Designing a minibinder against a DUF3486 family protein

The target is a DUF3486 family protein from Burkholderiales, possibly a single domain of it: MDAPALPPDEVGPQLEGKAKAIGDLDSLVQALLTALPASKPWQRQLRMHLADVDRVSQVLRLVVAMGRSEQEVNQAAGELLAAMRAAKASVNGGRADMGTKAAASLGFNLAQKVVASLSK

The starting binder has this sequence: QSRRRSRKARRAKEILKRSGFADGPLGQILYDYLEDEAEAAAAAADDDDEAEELIELARGFIPFLKRL

Predicted starting complex, target first:
Amino acid sequence: MDAPALPPDEVGPQLEGKAKAIGDLDSLVQALLTALPASKPWQRQLRMHLADVDRVSQVLRLVVAMGRSEQEVNQAAGELLAAMRAAKASVNGGRADMGTKAAASLGFNLAQKVVASLSK
Amino acid sequence: QSRRRSRKARRAKEILKRSGFADGPLGQILYDYLEDEAEAAAAAADDDDEAEELIELARGFIPFLKRL
């Protein structure tokens, strides 16, 4: 299974952007999970949403890598955005510190970029 | 309008650089996001939901990085 080095040149930059946005989101989610204790209910709730983001991100990567239909890709990307929206909402106006709120906001913004990059 | 958002994105990048966290892997994520926002804002004339959001993002993200 020697995958040919690459399809036409026009695909390389698009794949780079998609992989980077997903990878950046994954790195941020792991950093949040590392920094966030589980001693309070809002922390446990946020950790549950972040675990959902991690799972859906893995599904999205698989769906894209397998060359699944555009519908399946859009479904996974939409679920990623919804999970990240839920994470951000769970800390909005709540007791989370400014840093946690900023990290969740950045994560949601990155998820929006992922959806935009896949919605063609 | 788009010039204001682009200027705020560049100012947010300066704040991040001054913090000393821009060279770390997580700081690079924010830096690259702000680069993208500055370029998108310069190219588009769409609505701007307050360029101050970008400044607040940088100001909040730095304390998060300090806690790691």
């Amino acid at each position: 299974m020697d995958a040919p080095a690459l399809p036409p040149d026009e695909v390389g930059p698009q794949l780079e952007g998609k992989a980077k946005a997903i990878g950046d989101l994954d790195s941020l989610v792991q950093a949040l999970l590392t920094a966030l204790p589980a001693s309070k209910p809002w922390q446990r709730q946020l950790r549950m949403h972040l675990a959902d983001v991690d799972r859906v991100s893995q599904v999205l990567r698989l769906v894209v890598a397998m060359g699944r239909s555009e519908q399946e890709v859009n479904q996974a990307a939409g679920e990623l955005l919804a999970a990240m929206r839920a994470a951000k909402a769970s800390v909005n106006g709540g007791r989370a510190d400014m840093g946690t709120k900023a990290a969740a906001s950045l994560g949601f913004n990155l998820a929006q970029k992922v959806v935009a990059s896949l919605s063609k | 309008q788009s010039r204001r958002r682009s200027r705020k994105a560049r100012r947010a990048k300066e704040i991040l650089k001054r913090s000393g966290f821009a060279d770390g892997p997580l700081g690079q994520i924010l830096y690259d996001y702000l680069e993208d926002e500055a370029e998108a804002a310069a190219a588009a004339a769409d609505d701007d939901d307050e360029a101050e959001e970008l400044i607040e993002l940088a100001r909040g993200f730095i304390p998060f990085l300090k806690r790691l």

Every structure and binding effect described here comes from computation, with nothing measured.

1. Would L57F/F64A make the binder better? Probably not; the predicted binding is far worse. In the binder's third helix, L57 rests against the target's A102 and L106, while F64 lies among the target's A31, L32, G99 and A103. The variant has no reliable bound arrangement. Alanine may leave a hollow where the ring sat, and phenylalanine may crowd position 57, but the two effects cannot be separated. The starting design stays.

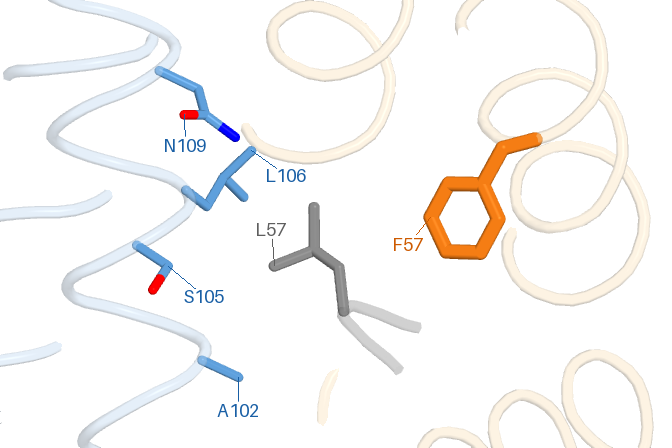
L57F is overlaid on the earlier pose near the target's A102, S105, L106 and N109, with the old side chain gray, the new one orange and target residues blue. Dashes in these pictures mark polar contacts in a single prediction; only those that persist from model to model count as bonds in the text.

2. Is D36Q an upgrade? No, the prediction makes it more of a sidegrade. The binder's D36, in the second helix, only grazes the target's K113, and glutamine does the same. Elsewhere, the binder's D32 no longer lies closely against the target's K20. So marginal a contact at position 36 may leave little to lose by removing the charge, and the substitution is not kept.

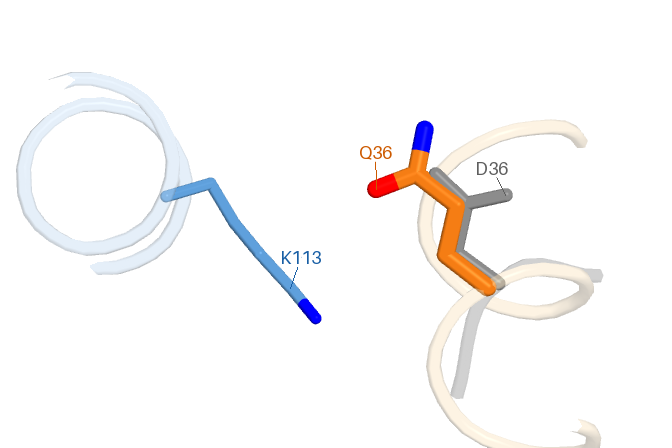
D36Q is shown with the target's K113.

3. In the computational model, does I29H/L68Y tighten or loosen the complex? It loosens it greatly, leaving no dependable pose. The binder's I29, in the second helix, leans on the target's D24, and its terminal L68 touches the target's A35. Both replacements put a ring with a polar group where a branched hydrocarbon sat, and either could be a poor fit. Both are dropped.

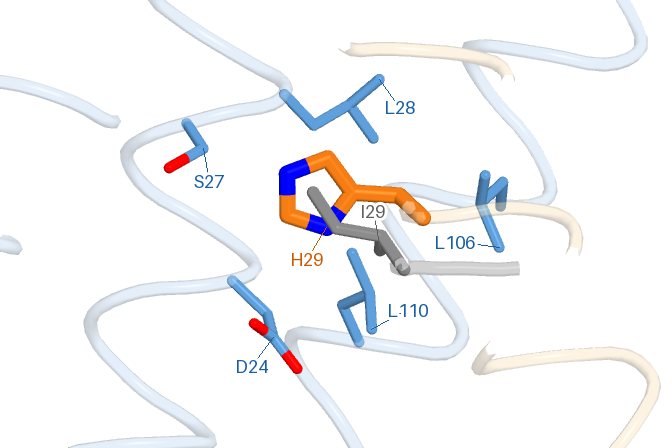
I29H is shown with the target's D24, S27, L28, L106 and L110.

4. Imagine a binder that differs from the best design so far only by G60V/F61E. How would its affinity compare? The predicted affinity is much lower, and the placement on the target becomes uncertain. In the binder's third helix, G60 skims the target's M98, G99 and A102, and F61 nestles against the target's L28, A103 and L106. Burying a charge among those nonpolar residues is likely costly, and valine may need more room than glycine leaves. Neither is kept.

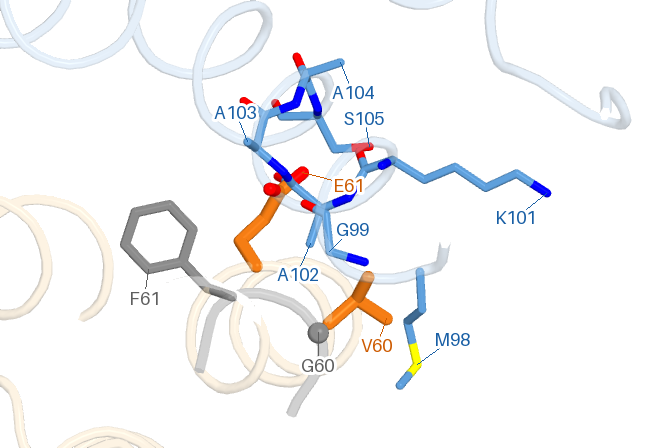
G60V/F61E is overlaid on the earlier pose beside the target's stretch from M98 to S105.

5. Would A40E/P63E improve the binder? Probably, yes, and by a large predicted margin. The binder's A40, in the second helix, has no lasting contact, whereas E40 forms a salt bridge with the target's K113. In the third helix, P63 only brushes the target's M98, whereas E63 settles against it. The binder's F64 also reaches the target's A35, although its D32 loses close contact with the target's K20. The new charge pair may help, as may removing a proline, which tends to distort helices. The credit cannot be divided, and both substitutions enter the best design so far.

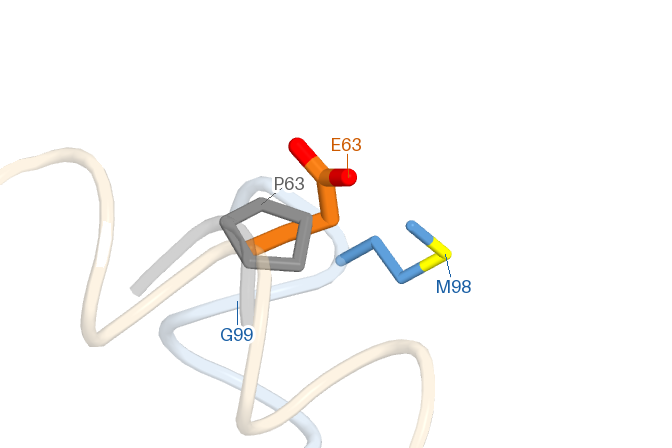
P63E is shown with the target's M98 and G99.

6. Is I29T/F64M an upgrade? No, it is a large predicted downgrade. The binder's I29 touches the target's D24, and its F64 now spans the target's A31, L32, A35, G99 and A103. The variant finds no convincing way to dock. Methionine is nonpolar but may be a poor stand-in for a broad, flat ring, while threonine is smaller and more polar than isoleucine. Both are discarded.

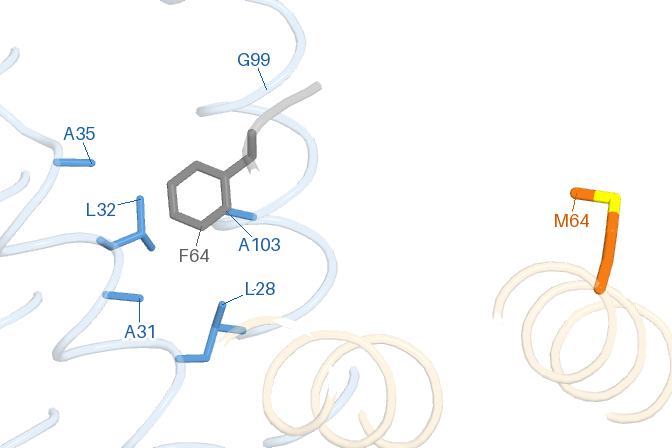
F64M is overlaid on the earlier pose among the target's L28, A31, L32, A35, G99 and A103.

7. Does F61W/R67K tighten or loosen the modelled complex? It loosens it greatly. Yet the binder's W61 meets the same target residues as F61, namely L28, A103 and L106. Farther along the third helix, K67 keeps arginine's salt bridge to the target's D97, though it lies less snugly against that residue. The binder's Y33 loses the target's L110, while its I29 gains L110 and its L26 gains the target's S27. The larger ring may nudge the helices out of place, but these contacts do not clearly explain so large a loss. The pair is dropped.

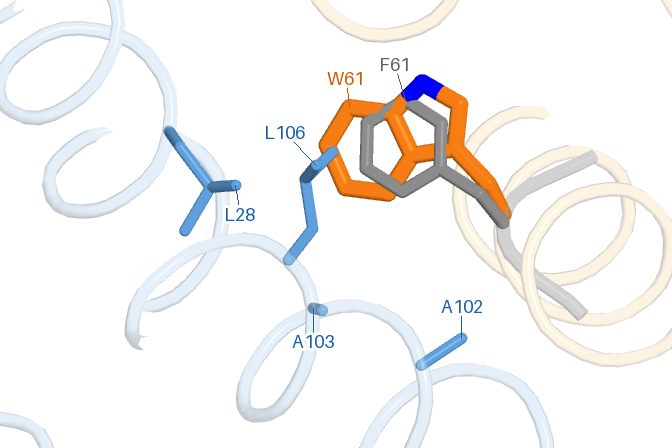
F61W is shown with the target's L28, A102, A103 and L106.

8. Suppose the best design so far carried F64R/L68M. How would its affinity compare? It is predicted to be far lower, with no trustworthy pose. Arginine brings a charge to the nonpolar patch that the binder's F64 covers, around the target's A31, L32 and A103. That seems a likelier cause than exchanging leucine for methionine beside the target's A35, though neither is tested alone. The design keeps F64 and L68.

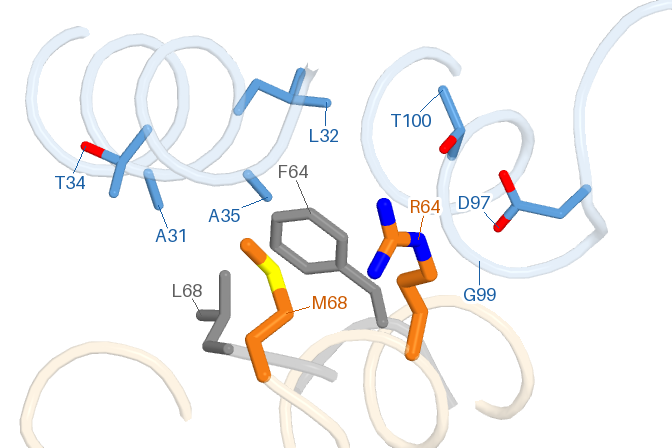
F64R/L68M is overlaid on the earlier pose near the target's A31, L32, A35, D97 and G99.

9. Would I29W/E37R make the binder better? Probably not; it looks far worse in the model, which cannot place it with any certainty. The binder's E37, in the second helix, lies against the target's K113 and forms a salt bridge with it, so arginine would turn attraction into repulsion. Tryptophan may also be too bulky for the space that the binder's I29 fills beside the target's D24. Neither goes forward.

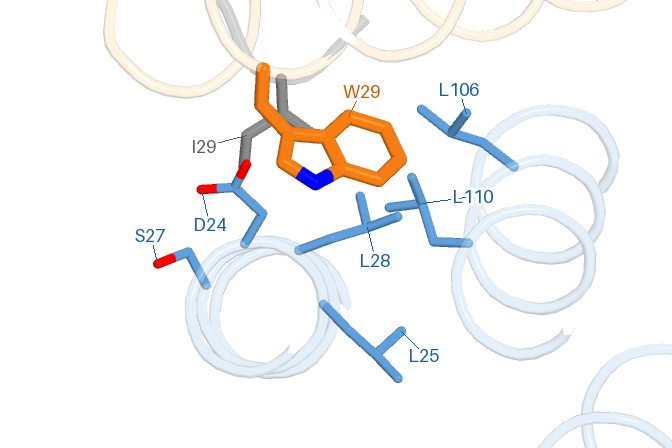
I29W is overlaid on the earlier pose near the target's D24, S27, L28, L106 and L110.

10. Is Y31W an upgrade? No, it is computed to be a sidegrade. Position 31 is in the binder's second helix, but neither ring makes steady contact with the target, which probably explains the indifference. A hydrogen bond appears between the binder's R67 and the target's T100 without an evident benefit. Y31 stays.

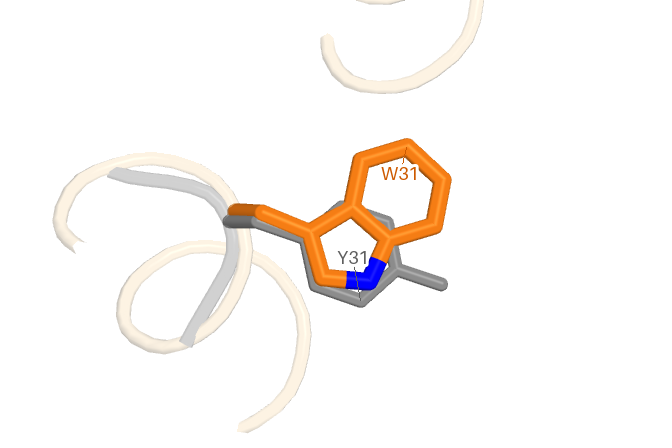
Y31W is shown with no target residue close enough to draw.

11. In the model, does A45E tighten or loosen the complex? It tightens it. Position 45 lies in the loop between the binder's second and third helices, and neither alanine nor glutamate holds any contact with the target. Glutamate may suit an exposed loop or alter long-range electrostatics, but the contacts give no explanation. A45E joins the best design so far.

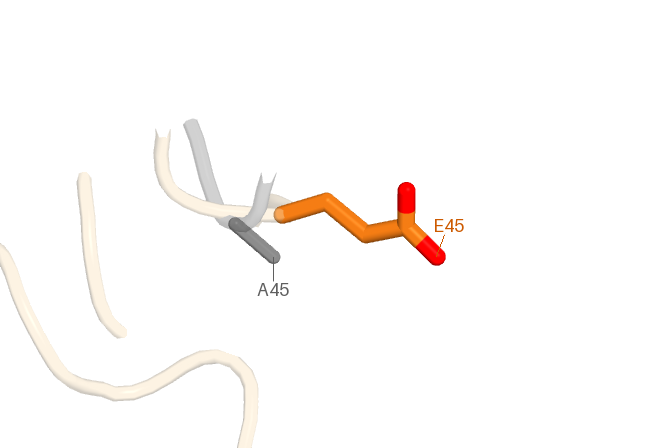
A45E is shown without any target residue nearby.

12. Picture the best design so far with just E56R added. How would its affinity compare? The predicted affinity is roughly unchanged. Neither side chain at this position in the binder's third helix engages the target, which is presumably why reversing the charge matters so little. The substitution is left out.

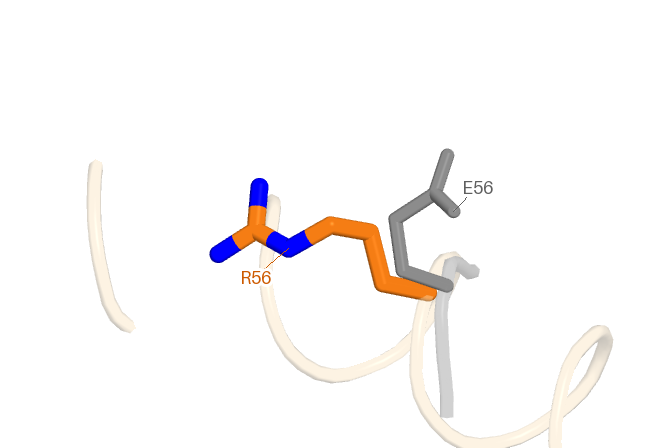
E56R is shown with no target residue in drawing range.

13. Would D36E/G60A improve the binder? Probably not; predicted binding is worse. By now the binder's D36 forms a salt bridge with the target's K113, and E36 keeps it while lying more closely against the lysine. A60 presses on the target's M98, which glycine only skims, but the binder's L57 loses a contact with the target's S105. As with valine in round 4, a side chain at position 60 may hold the helix away from the target, though neither round isolates that effect. Both substitutions are dropped.

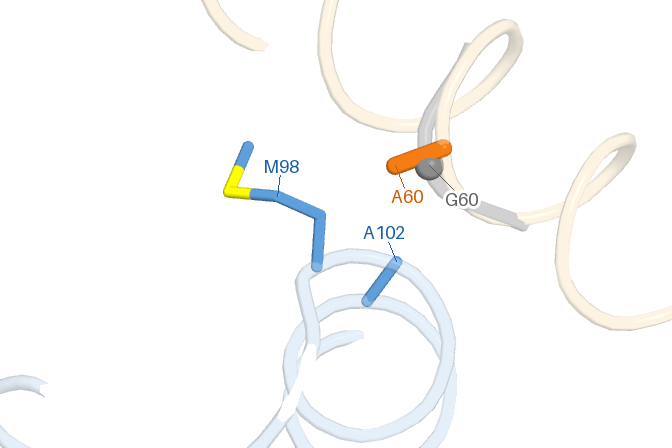
G60A is shown with the target's M98 and A102.

14. Is L26K/F64Q an upgrade? No, the model makes it a large downgrade and gives no reliable complex. The binder's L26, in the second helix, touches the target's A31, which also borders the binder's F64. Putting a charged lysine and a polar glutamine here probably removes much of the nonpolar cover from that part of the target. Neither is kept.

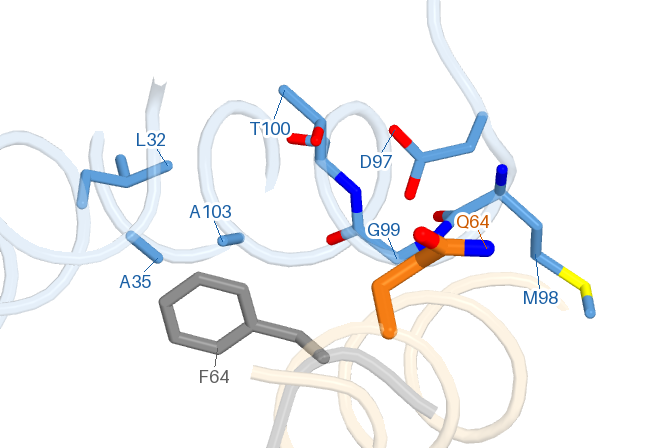
F64Q is overlaid on the earlier pose near the target's L32, A35, G99, T100 and A103.

15. Does R18E/L54Y tighten or loosen the computed complex? It tightens it. Position 18 is in the binder's first helix and position 54 in its third, and neither has steady contact with the target before or after. The binder's L57 even loses its contact with the target's S105, so the interface does not explain the gain. An effect on the binder's own fold or charge is possible. Both substitutions pass into the best design so far.

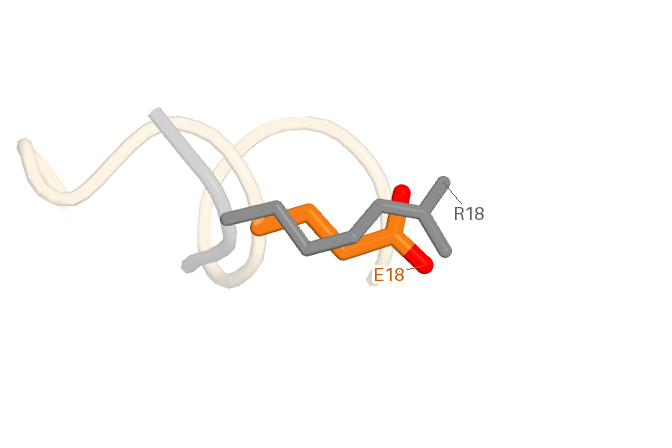
R18E is shown with no target residue near enough to appear.

16. Imagine adding L57Q/F61L to the best design so far. How would its affinity compare? The expected affinity is much lower. The binder's Q57 still touches the target's L106 but loses A102. Its L61 keeps the target's A103 but no longer reaches L28 or L106. The salt bridge from the binder's D36 to the target's K113 also disappears. A polar residue beside a smaller nonpolar one appears to leave the core poorly filled, and the pair is discarded.

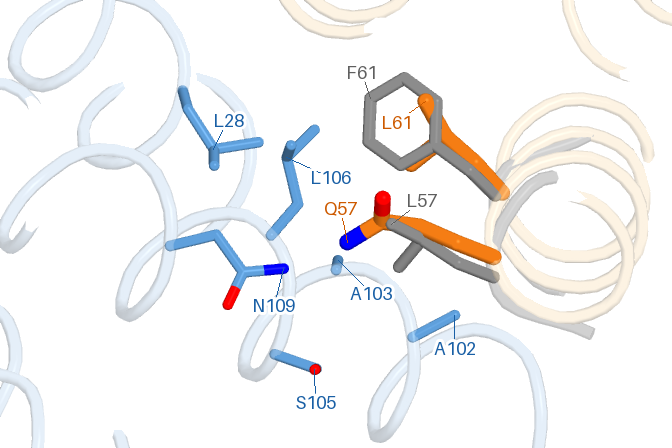
L57Q/F61L is shown with the target's L28, A102, A103 and L106.

17. Would S2A/E56R make the binder better? Probably not; it looks unchanged in the prediction. Position 2, at the start of the binder's first helix, makes no lasting target contact as serine or alanine. Position 56 again stays clear of the target, in agreement with round 12. Neither substitution is carried forward.

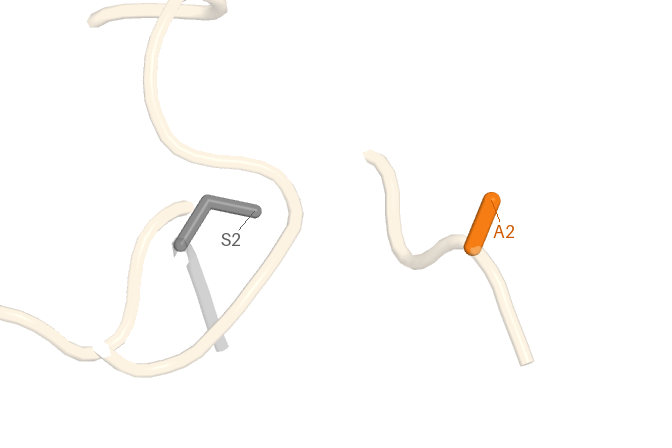
S2A is shown with the old binder overlaid on the new pose and no target residue close enough to draw.

18. Is F64R/L68V an upgrade? No, it is a large predicted downgrade, with the pose left unresolved. Arginine again replaces the binder's ring over the target's A31, L32, A35, G99 and A103, and valine shortens the side chain beside the target's A35. The echo of round 8 points toward F64R, although both rounds also remove L68. Both are dropped.

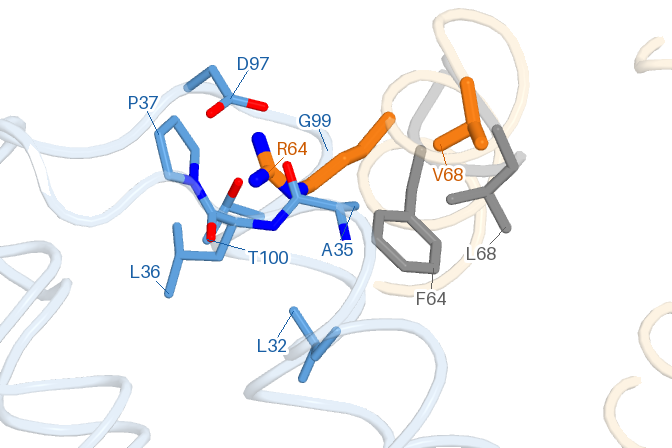
F64R/L68V is overlaid on the earlier pose near the target's L32, A35, D97, G99 and T100.

19. In the model, does L26H/E37K tighten or loosen the complex? It loosens it. The binder's H26 trades leucine's contact with the target's A31 for a hydrogen bond to S27. K37 gives up glutamate's salt bridge to the target's K113 and merely brushes N109. The binder's Y33 loses its hydrogen bond to the target's N109 and its contacts with L110 and K113. The binder's I29, D36 and F61 gain contacts with the target's L106, N109 and A102, respectively, but these apparently do not compensate. As in round 9, a positive charge near K113 is a plausible cause, though not an isolated one. The pair is not kept.

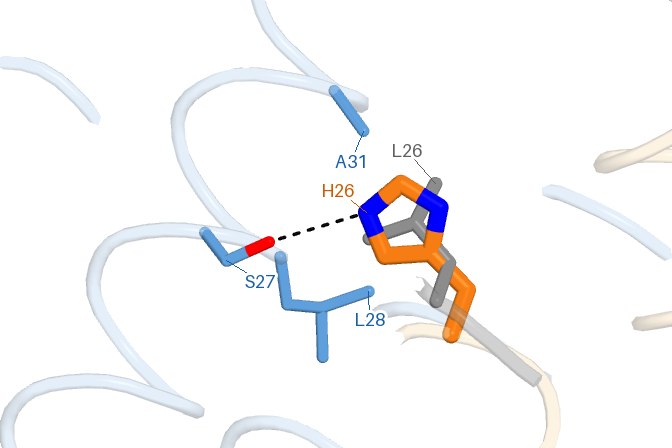
L26H is shown with the target's S27, L28 and A31.

The best design overall carries R18E/A40E/A45E/L54Y/P63E, and is predicted to bind far better than the start, with a confidently modelled interface: QSRRRSRKARRAKEILKESGFADGPLGQILYDYLEDEAEEAAAAEDDDDEAEEYIELARGFIEFLKRL

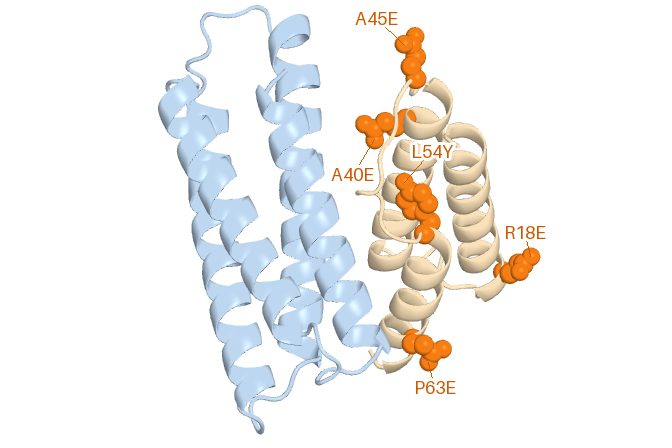
The whole final complex has the target in pale blue and the binder in pale orange, with side chains that differ from the start as orange spheres.

For this target, the predictions favor a closely fitted nonpolar core. The binder's F61 and F64 cover the target's L28, A31, L32, A35, G99, A103 and L106, supported by the binder's L26, I29, L30, L57 and L68. Every variant that replaces either phenylalanine fares far worse, although each also carries another substitution. The binder's Y33, never varied, lies against the target's L106, L110 and K113 and hydrogen-bonds to N109. Glycine appears to suit binder position 60, where the target comes close.

Around that core, the predictions favor complementary charges: the binder's D36, E37 and E40 around the target's K113, its D32 opposite the target's K20, and its R67 opposite the target's D97. They also favor a design with glutamate in place of proline at binder position 63, beside the target's M98, and they reward A45E and R18E/L54Y for reasons the contacts do not reveal. They argue against polar or charged side chains in the core, changes in the size of its residues, and a positive charge at binder position 37.